Mutating a minibinder against a bacterial DUF4242 protein

The target is a bacterial DUF4242 domain-containing protein, or possibly one domain of it.

Target sequence: MAHYLIVHNVESYPSSQDEWIDTMRRLRLRACGEVTWLHSFFEPGTGKLYCQWQAPDLDSVIACLTEETLALAPIASTSEVVLVDAAWLDEVE

Starting binder: SRAERIGERLERLLREKLRTPEGKSVGDDFMAAAFSPALFDDALRRHGFDFGGDARDPRILKALMDAAFRAARDYKNQ

Nothing here was measured at the bench; all structures and binding effects are computational predictions.

The first trial changes binder Phe69 to Trp and Asp74 to Glu. Phe69, on helix 4, lies against target Ser16, Gln17 and Trp20, while Asp74 has no lasting partner. The ranking is about the same, and the starting design remains the current lead. The variant has no reliable pose, so the larger ring's fit cannot be judged.

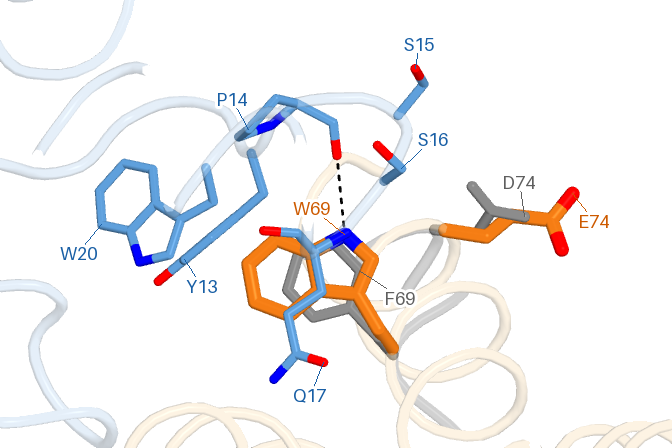
Phe69 to Trp and Asp74 to Glu with target Ser16, Gln17 and Trp20, showing old side chains in gray, new ones in orange and target residues in blue. Each close-up shows one of several predicted models, with close polar atoms joined by dashes; the discussion ignores those that don't recur across predictions.

Next come Lys76 to Met and Asn77 to Val. Both original residues touch target Tyr13; Lys76 also hydrogen-bonds to the target's Pro44 backbone, and Asn77 to that of Tyr13. Predicted affinity falls. The docking is uncertain, but neither new side chain can form those bonds, a possible cost.

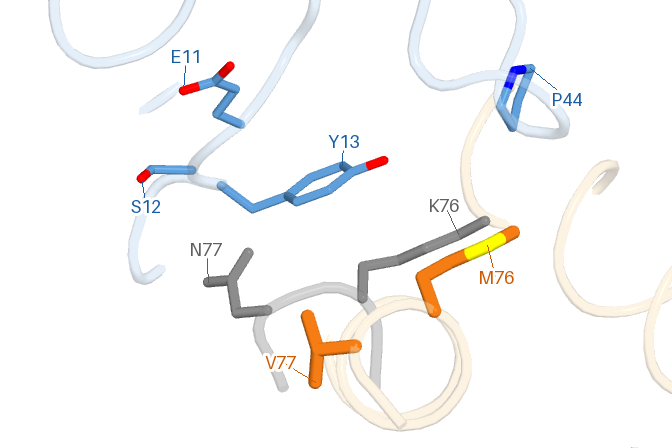
Lys76 to Met and Asn77 to Val with target Tyr13 and Pro44.

Trial 3 pairs Gly52 to Pro, in a loop with no regular target contact, with Met65 to Leu, where the methionine grazes target Gln17. This ranks worse, without a dependable pose. The original contacts explain little, though proline may constrain the loop.

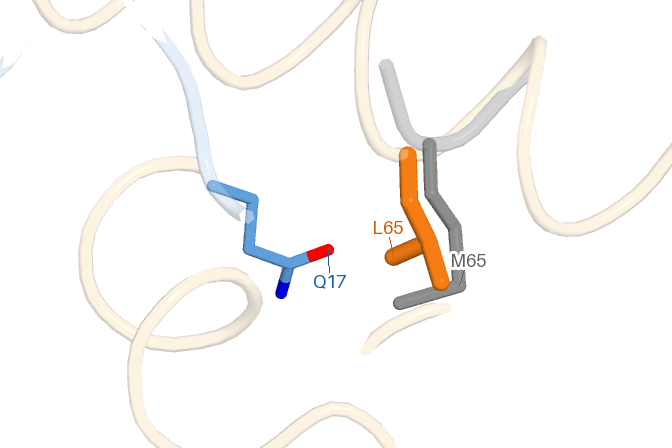
Met65 to Leu with target Gln17.

Trial 4 makes Ala34 to Gly and Arg73 to Gln. The backbone of Ala34, on helix 2, hydrogen-bonds to target Gln17, while Arg73 rests against target Tyr13 and Ser15 and bonds to the latter's backbone. The modelled interaction gets weaker. With the binder's placement unclear, neither mutation can be singled out.

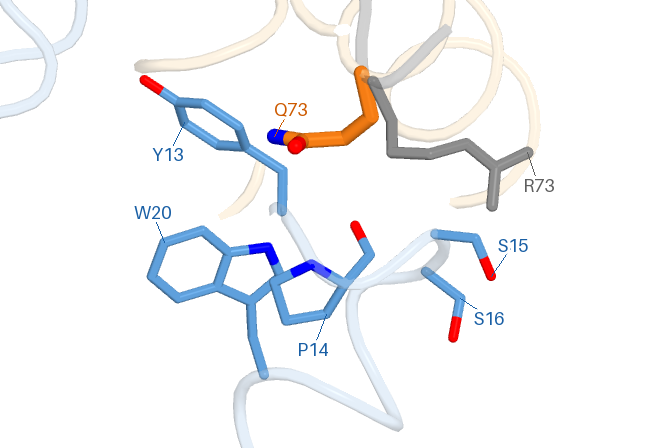
Arg73 to Gln with target Tyr13 and Ser15.

Met31 to Leu and Lys76 to Val follow. Met31 nestles among the target aromatics Tyr13, Trp20 and Phe42, and Lys76 spans target Tyr13 and Pro44. Predicted affinity decreases. No trustworthy pose emerges, but branched leucine may fit the rings less well than flexible methionine, and valine may be too short.

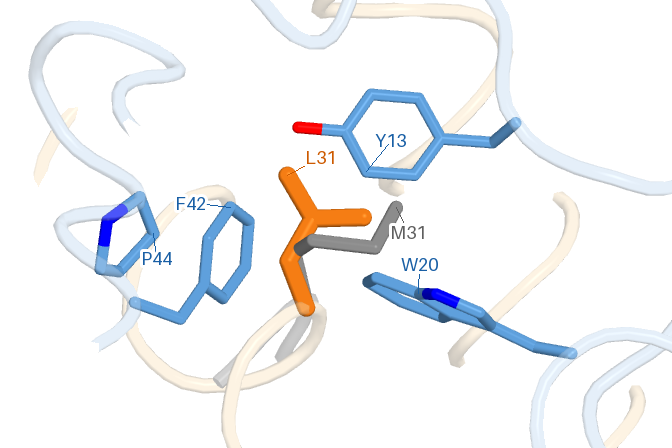
Met31 to Leu with target Tyr13, Trp20 and Phe42.

Trial 6 combines Phe69 to Met with Arg73 to Lys, altering the residues that cover the target from Tyr13 to Trp20. It ranks worse and cannot be placed with confidence. Losing the flat ring beside target Trp20 is one plausible cause.

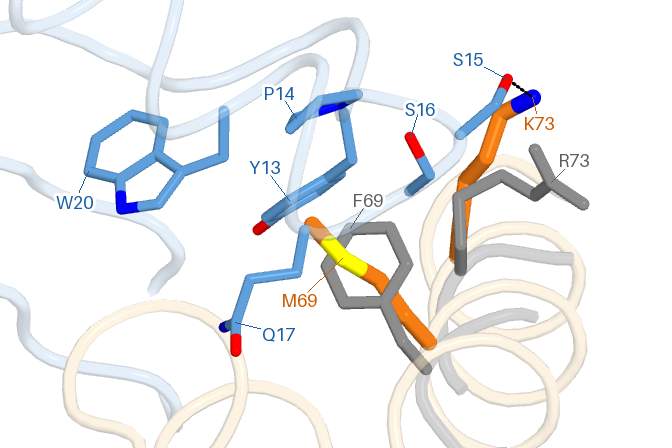
Phe69 to Met and Arg73 to Lys with target Tyr13, Ser15, Gln17 and Trp20.

In trial 7, Met31 to Tyr and Phe69 to Thr replace two neighbors of target Trp20. Predicted affinity drops, and the pose is unresolved. Tyrosine could crowd the aromatic cluster, while threonine probably covers too little of the surface that phenylalanine did.

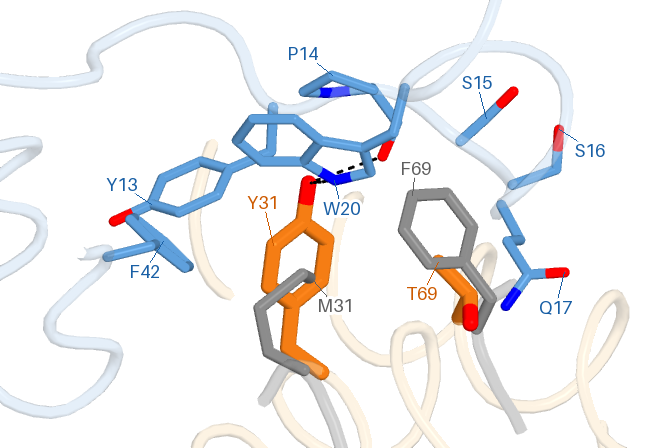
Met31 to Tyr and Phe69 to Thr with target Tyr13, Trp20 and Phe42.

Trial 8 tests Asp28 to His and Lys62 to Arg. Asp28 leans on target Pro44, and Lys62 forms a salt bridge with target Asp18. The result is a weaker modelled interaction with no settled pose. Arginine keeps the positive charge, so its different shape or the histidine may be responsible.

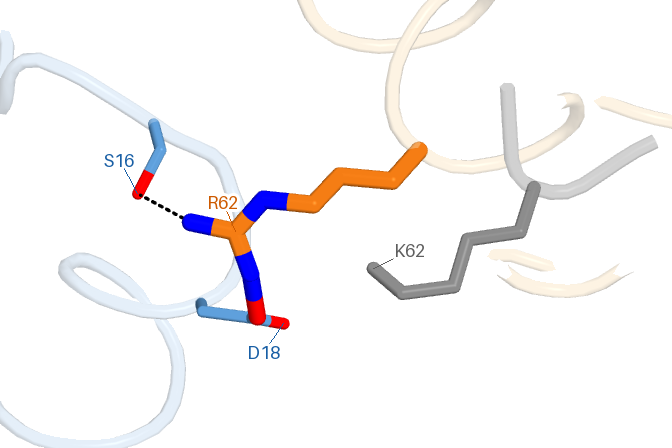
Lys62 to Arg with target Ser16 and Asp18.

Arg73 to Leu and Asn77 to Ile come next, at residues that hydrogen-bond to the backbones of target Ser15 and Tyr13, respectively. The variant ranks worse. Its geometry is doubtful, but hydrocarbon side chains would plausibly leave this loop's backbone short of polar partners.

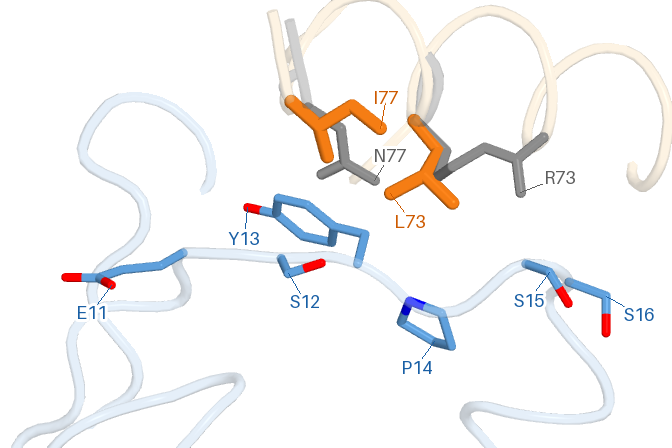
Arg73 to Leu and Asn77 to Ile, laid onto the earlier design's pose, with target Tyr13 and Ser15.

Trial 10 introduces Lys62 to Glu and Lys76 to Arg. The first lysine pairs with target Asp18, and the second contacts target Tyr13 and Pro44. Predicted affinity falls. Although no firm pose is available, glutamate would be expected to repel Asp18.

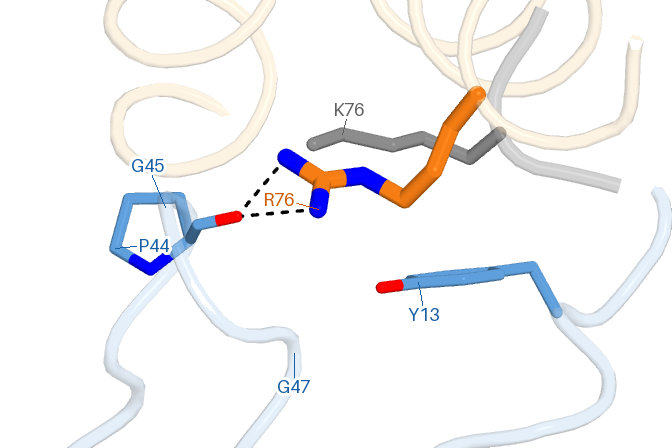
Lys76 to Arg with target Tyr13 and Pro44.

Asp28 to Phe and Ala32 to Phe make up trial 11. Asp28 sits against target Pro44, which Ala32 only brushes. The modelled interaction weakens, and the docking is unreliable. Perhaps there is too little room beside Pro44 for two added rings.

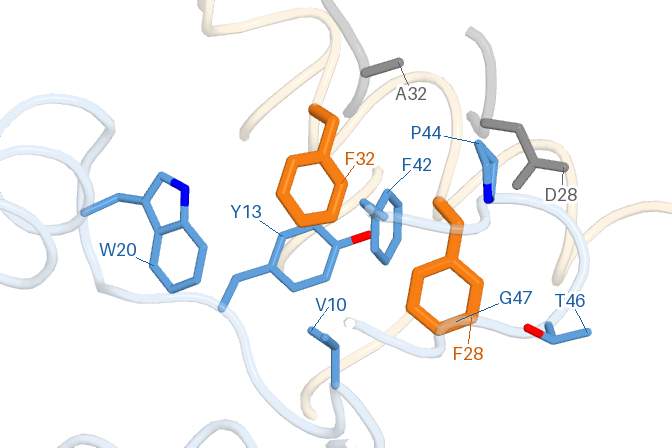
Asp28 to Phe and Ala32 to Phe with target Phe42 and Pro44.

Trial 12 joins Lys62 to Phe with Arg73 to Leu, at the partners of target Asp18 and Ser15. Predicted affinity decreases, with no credible pose. The likely cost is polar, as these side chains can make neither the salt bridge nor the hydrogen bond.

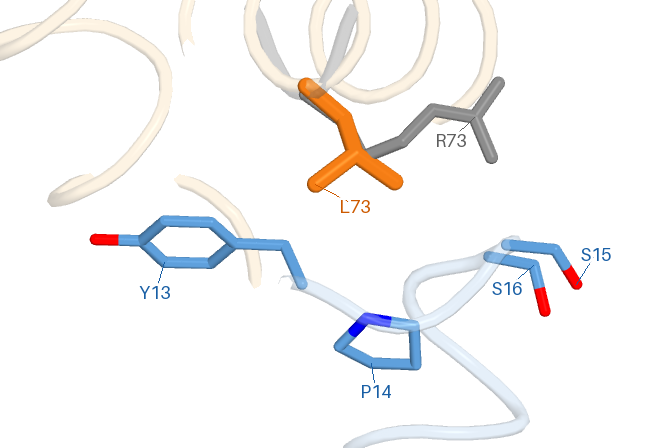
Arg73 to Leu, laid onto the earlier design's pose, with target Tyr13 and Ser15.

Trial 13 makes Glu22 to Asp, at a residue without a consistent target contact, and Phe69 to Trp, over target Ser16, Gln17 and Trp20. The ranking is essentially unchanged, so the starting design stays the current lead. Trp69 keeps those contacts, reaches target Tyr13 and Pro14, and hydrogen-bonds to the Pro14 backbone, while Asp22 remains unengaged. Binder Met31 loses touch with Trp20, which may offset the gains.

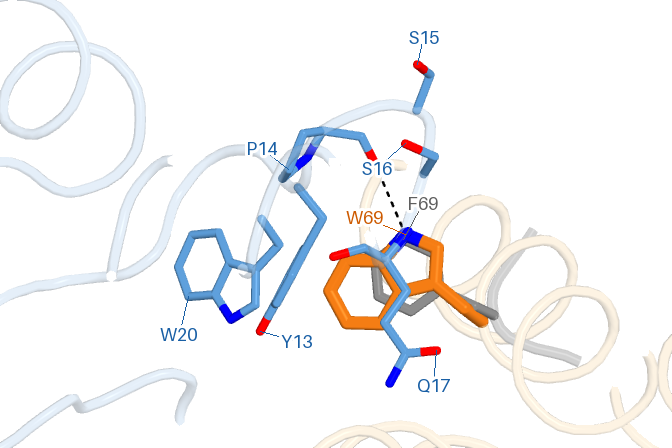
Phe69 to Trp with target Tyr13, Pro14, Ser16, Gln17 and Trp20.

Then come Lys62 to Thr and Met65 to Tyr, at the salt bridge to target Asp18 and the glancing contact with target Gln17. The pair ranks worse and has no clear pose. Threonine cannot supply the charge, and the bulkier tyrosine evidently does not compensate.

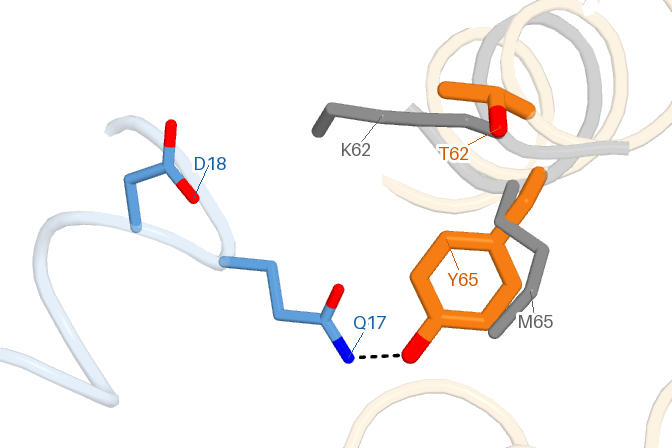
Lys62 to Thr and Met65 to Tyr with target Gln17 and Asp18.

Trial 15 tries Lys24 to Asn and Asn77 to Glu. These residues hydrogen-bond to the backbones of target Gly45 and Tyr13, respectively. Predicted affinity declines. The placement is uncertain, but asparagine may not reach Gly45, and glutamate lacks the donor group of the amide it replaces.

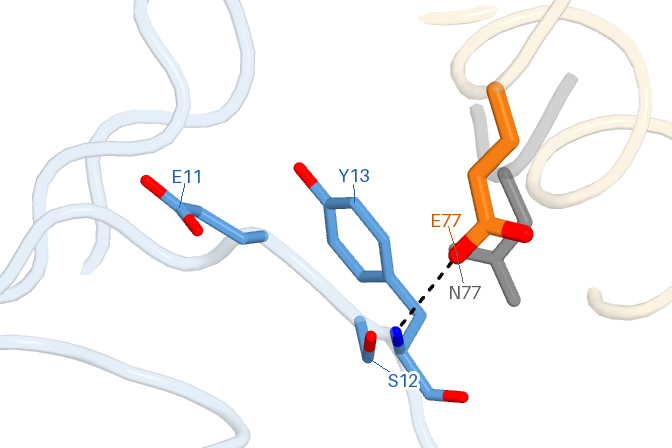
Asn77 to Glu with target Glu11, Ser12 and Tyr13.

Trial 16 combines Phe69 to Trp with Arg73 to Gln. Phe69 covers target Ser16, Gln17 and Trp20; a helical turn away, Arg73 contacts target Tyr13 and Ser15. Predicted affinity rises, and this becomes the current lead. Trp69 adds Tyr13 to the old contacts and hydrogen-bonds to the backbones of target Pro14 and Ser16. Gln73 only rests against Ser15, and binder Met31 again leaves Trp20. Since neither mutation helped with other partners, they may cooperate, the smaller glutamine letting the indole settle against the loop.

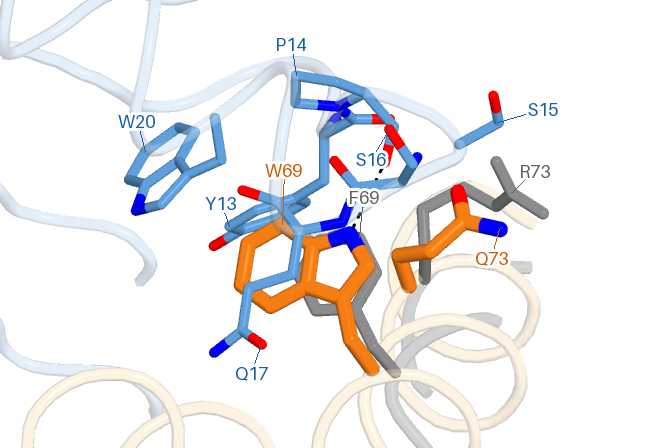
Phe69 to Trp and Arg73 to Gln with target Tyr13, Pro14, Ser15, Ser16 and Trp20.

On this background, trial 17 makes Ala34 to Gly and Gly53 to Glu. Ala34 touches target Gln17 and bonds to it through its backbone, while the loop residue Gly53 has no stable target contact. The variant ranks far worse, with no convincing pose. The binder's loop may need glycine at 53, though the mutations cannot be separated.

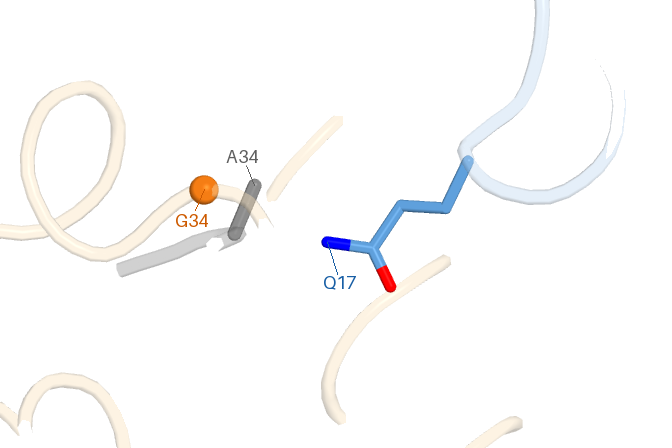
Ala34 to Gly with target Gln17.

Trial 18 pairs Ala34 to Gly, beside target Gln17, with Lys76 to Leu, where lysine touches target Tyr13 and bonds to the target's Pro44 backbone. The modelled interaction gets much stronger, giving a new current lead. Gly34 keeps the backbone bond to Gln17, and Leu76 lies against Tyr13 without the Pro44 bond. Binder Ala32 now meets Pro44, and binder Phe35 gains Tyr13 as Trp69 loses it.

Removing the methyl may let helix 2 seat differently, and leucine is a good nonpolar partner for a tyrosine ring. Neither mutation is tested alone, however. Gly34 appeared in two losing variants, as did nonpolar Met or Val at 76, so the gain probably depends on the particular combination.

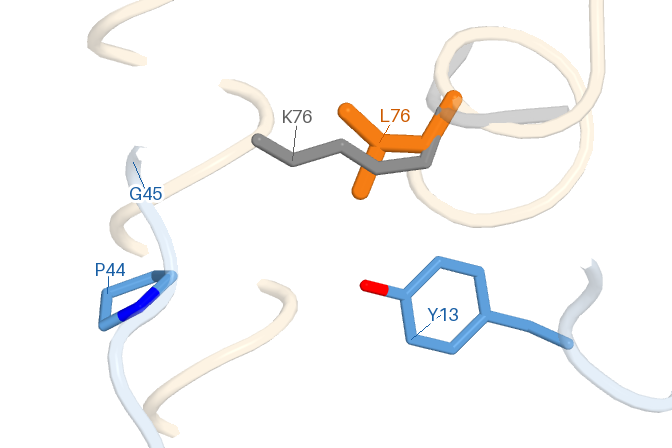
Lys76 to Leu with target Tyr13 and Pro44.

Trial 19 changes Gly27 to Ala and Arg70 to Val. Gly27 has no persistent target contact, and Arg70 just skims target Ser15. Predicted affinity increases, and both mutations are kept. Ala27 and Val70 engage the target no more than before, so contacts do not explain the gain; alanine may stabilize helix 2.

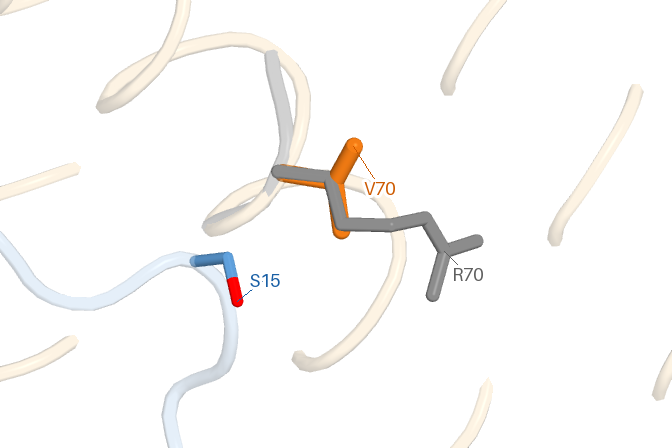
Arg70 to Val with target Ser15.

This last variant is the best overall, ranking far better than the start and with a confidently predicted interface. It carries Gly27 to Ala, Ala34 to Gly, Phe69 to Trp, Arg70 to Val, Arg73 to Gln and Lys76 to Leu.

Final binder: SRAERIGERLERLLREKLRTPEGKSVADDFMAAGFSPALFDDALRRHGFDFGGDARDPRILKALMDAAWVAAQDYLNQ

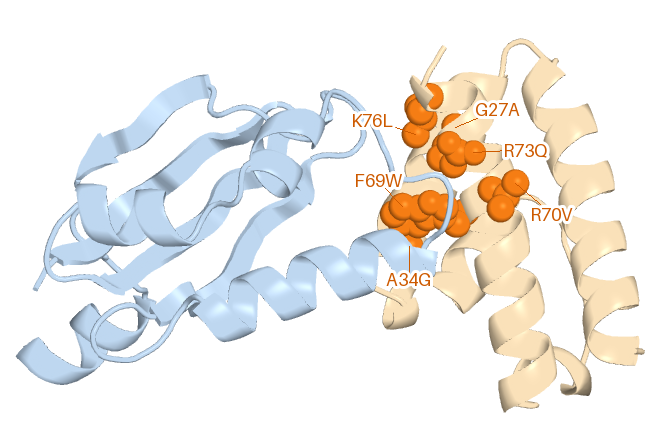
The final complex, with the target pale blue, the binder pale orange and side chains that differ from the start as orange spheres.

The predictions favor nonpolar cover for the target's aromatic patch: binder Met31 against Tyr13 and Phe42, Phe35 against both of these and Trp20, and Leu76 against Tyr13. At binder position 69 they favor a large ring over target Ser16, Gln17 and Trp20, best as a tryptophan that bonds to the target's Pro14 backbone, accompanied by Gln73 at target Ser15. Modest side chains suit binder positions 28 and 32 beside target Pro44, and Gly34, together with Leu76, suits the approach to target Gln17.

Around that core, the predictions favor keeping the binder's polar anchors: Lys24 to the target's Gly45 backbone, Asn77 to its Tyr13 backbone, and Lys62 to its Asp18, which also has the like charge of binder Asp66 nearby. They disfavor replacing those anchors or Met31, giving up the ring at 69, putting leucine at 73, adding bulky rings beside Pro44, and substituting the binder's loop glycines 52 and 53. Because every trial changes two residues and the losing poses are uncertain, these warnings apply more firmly to the pairs tested than to any single mutation.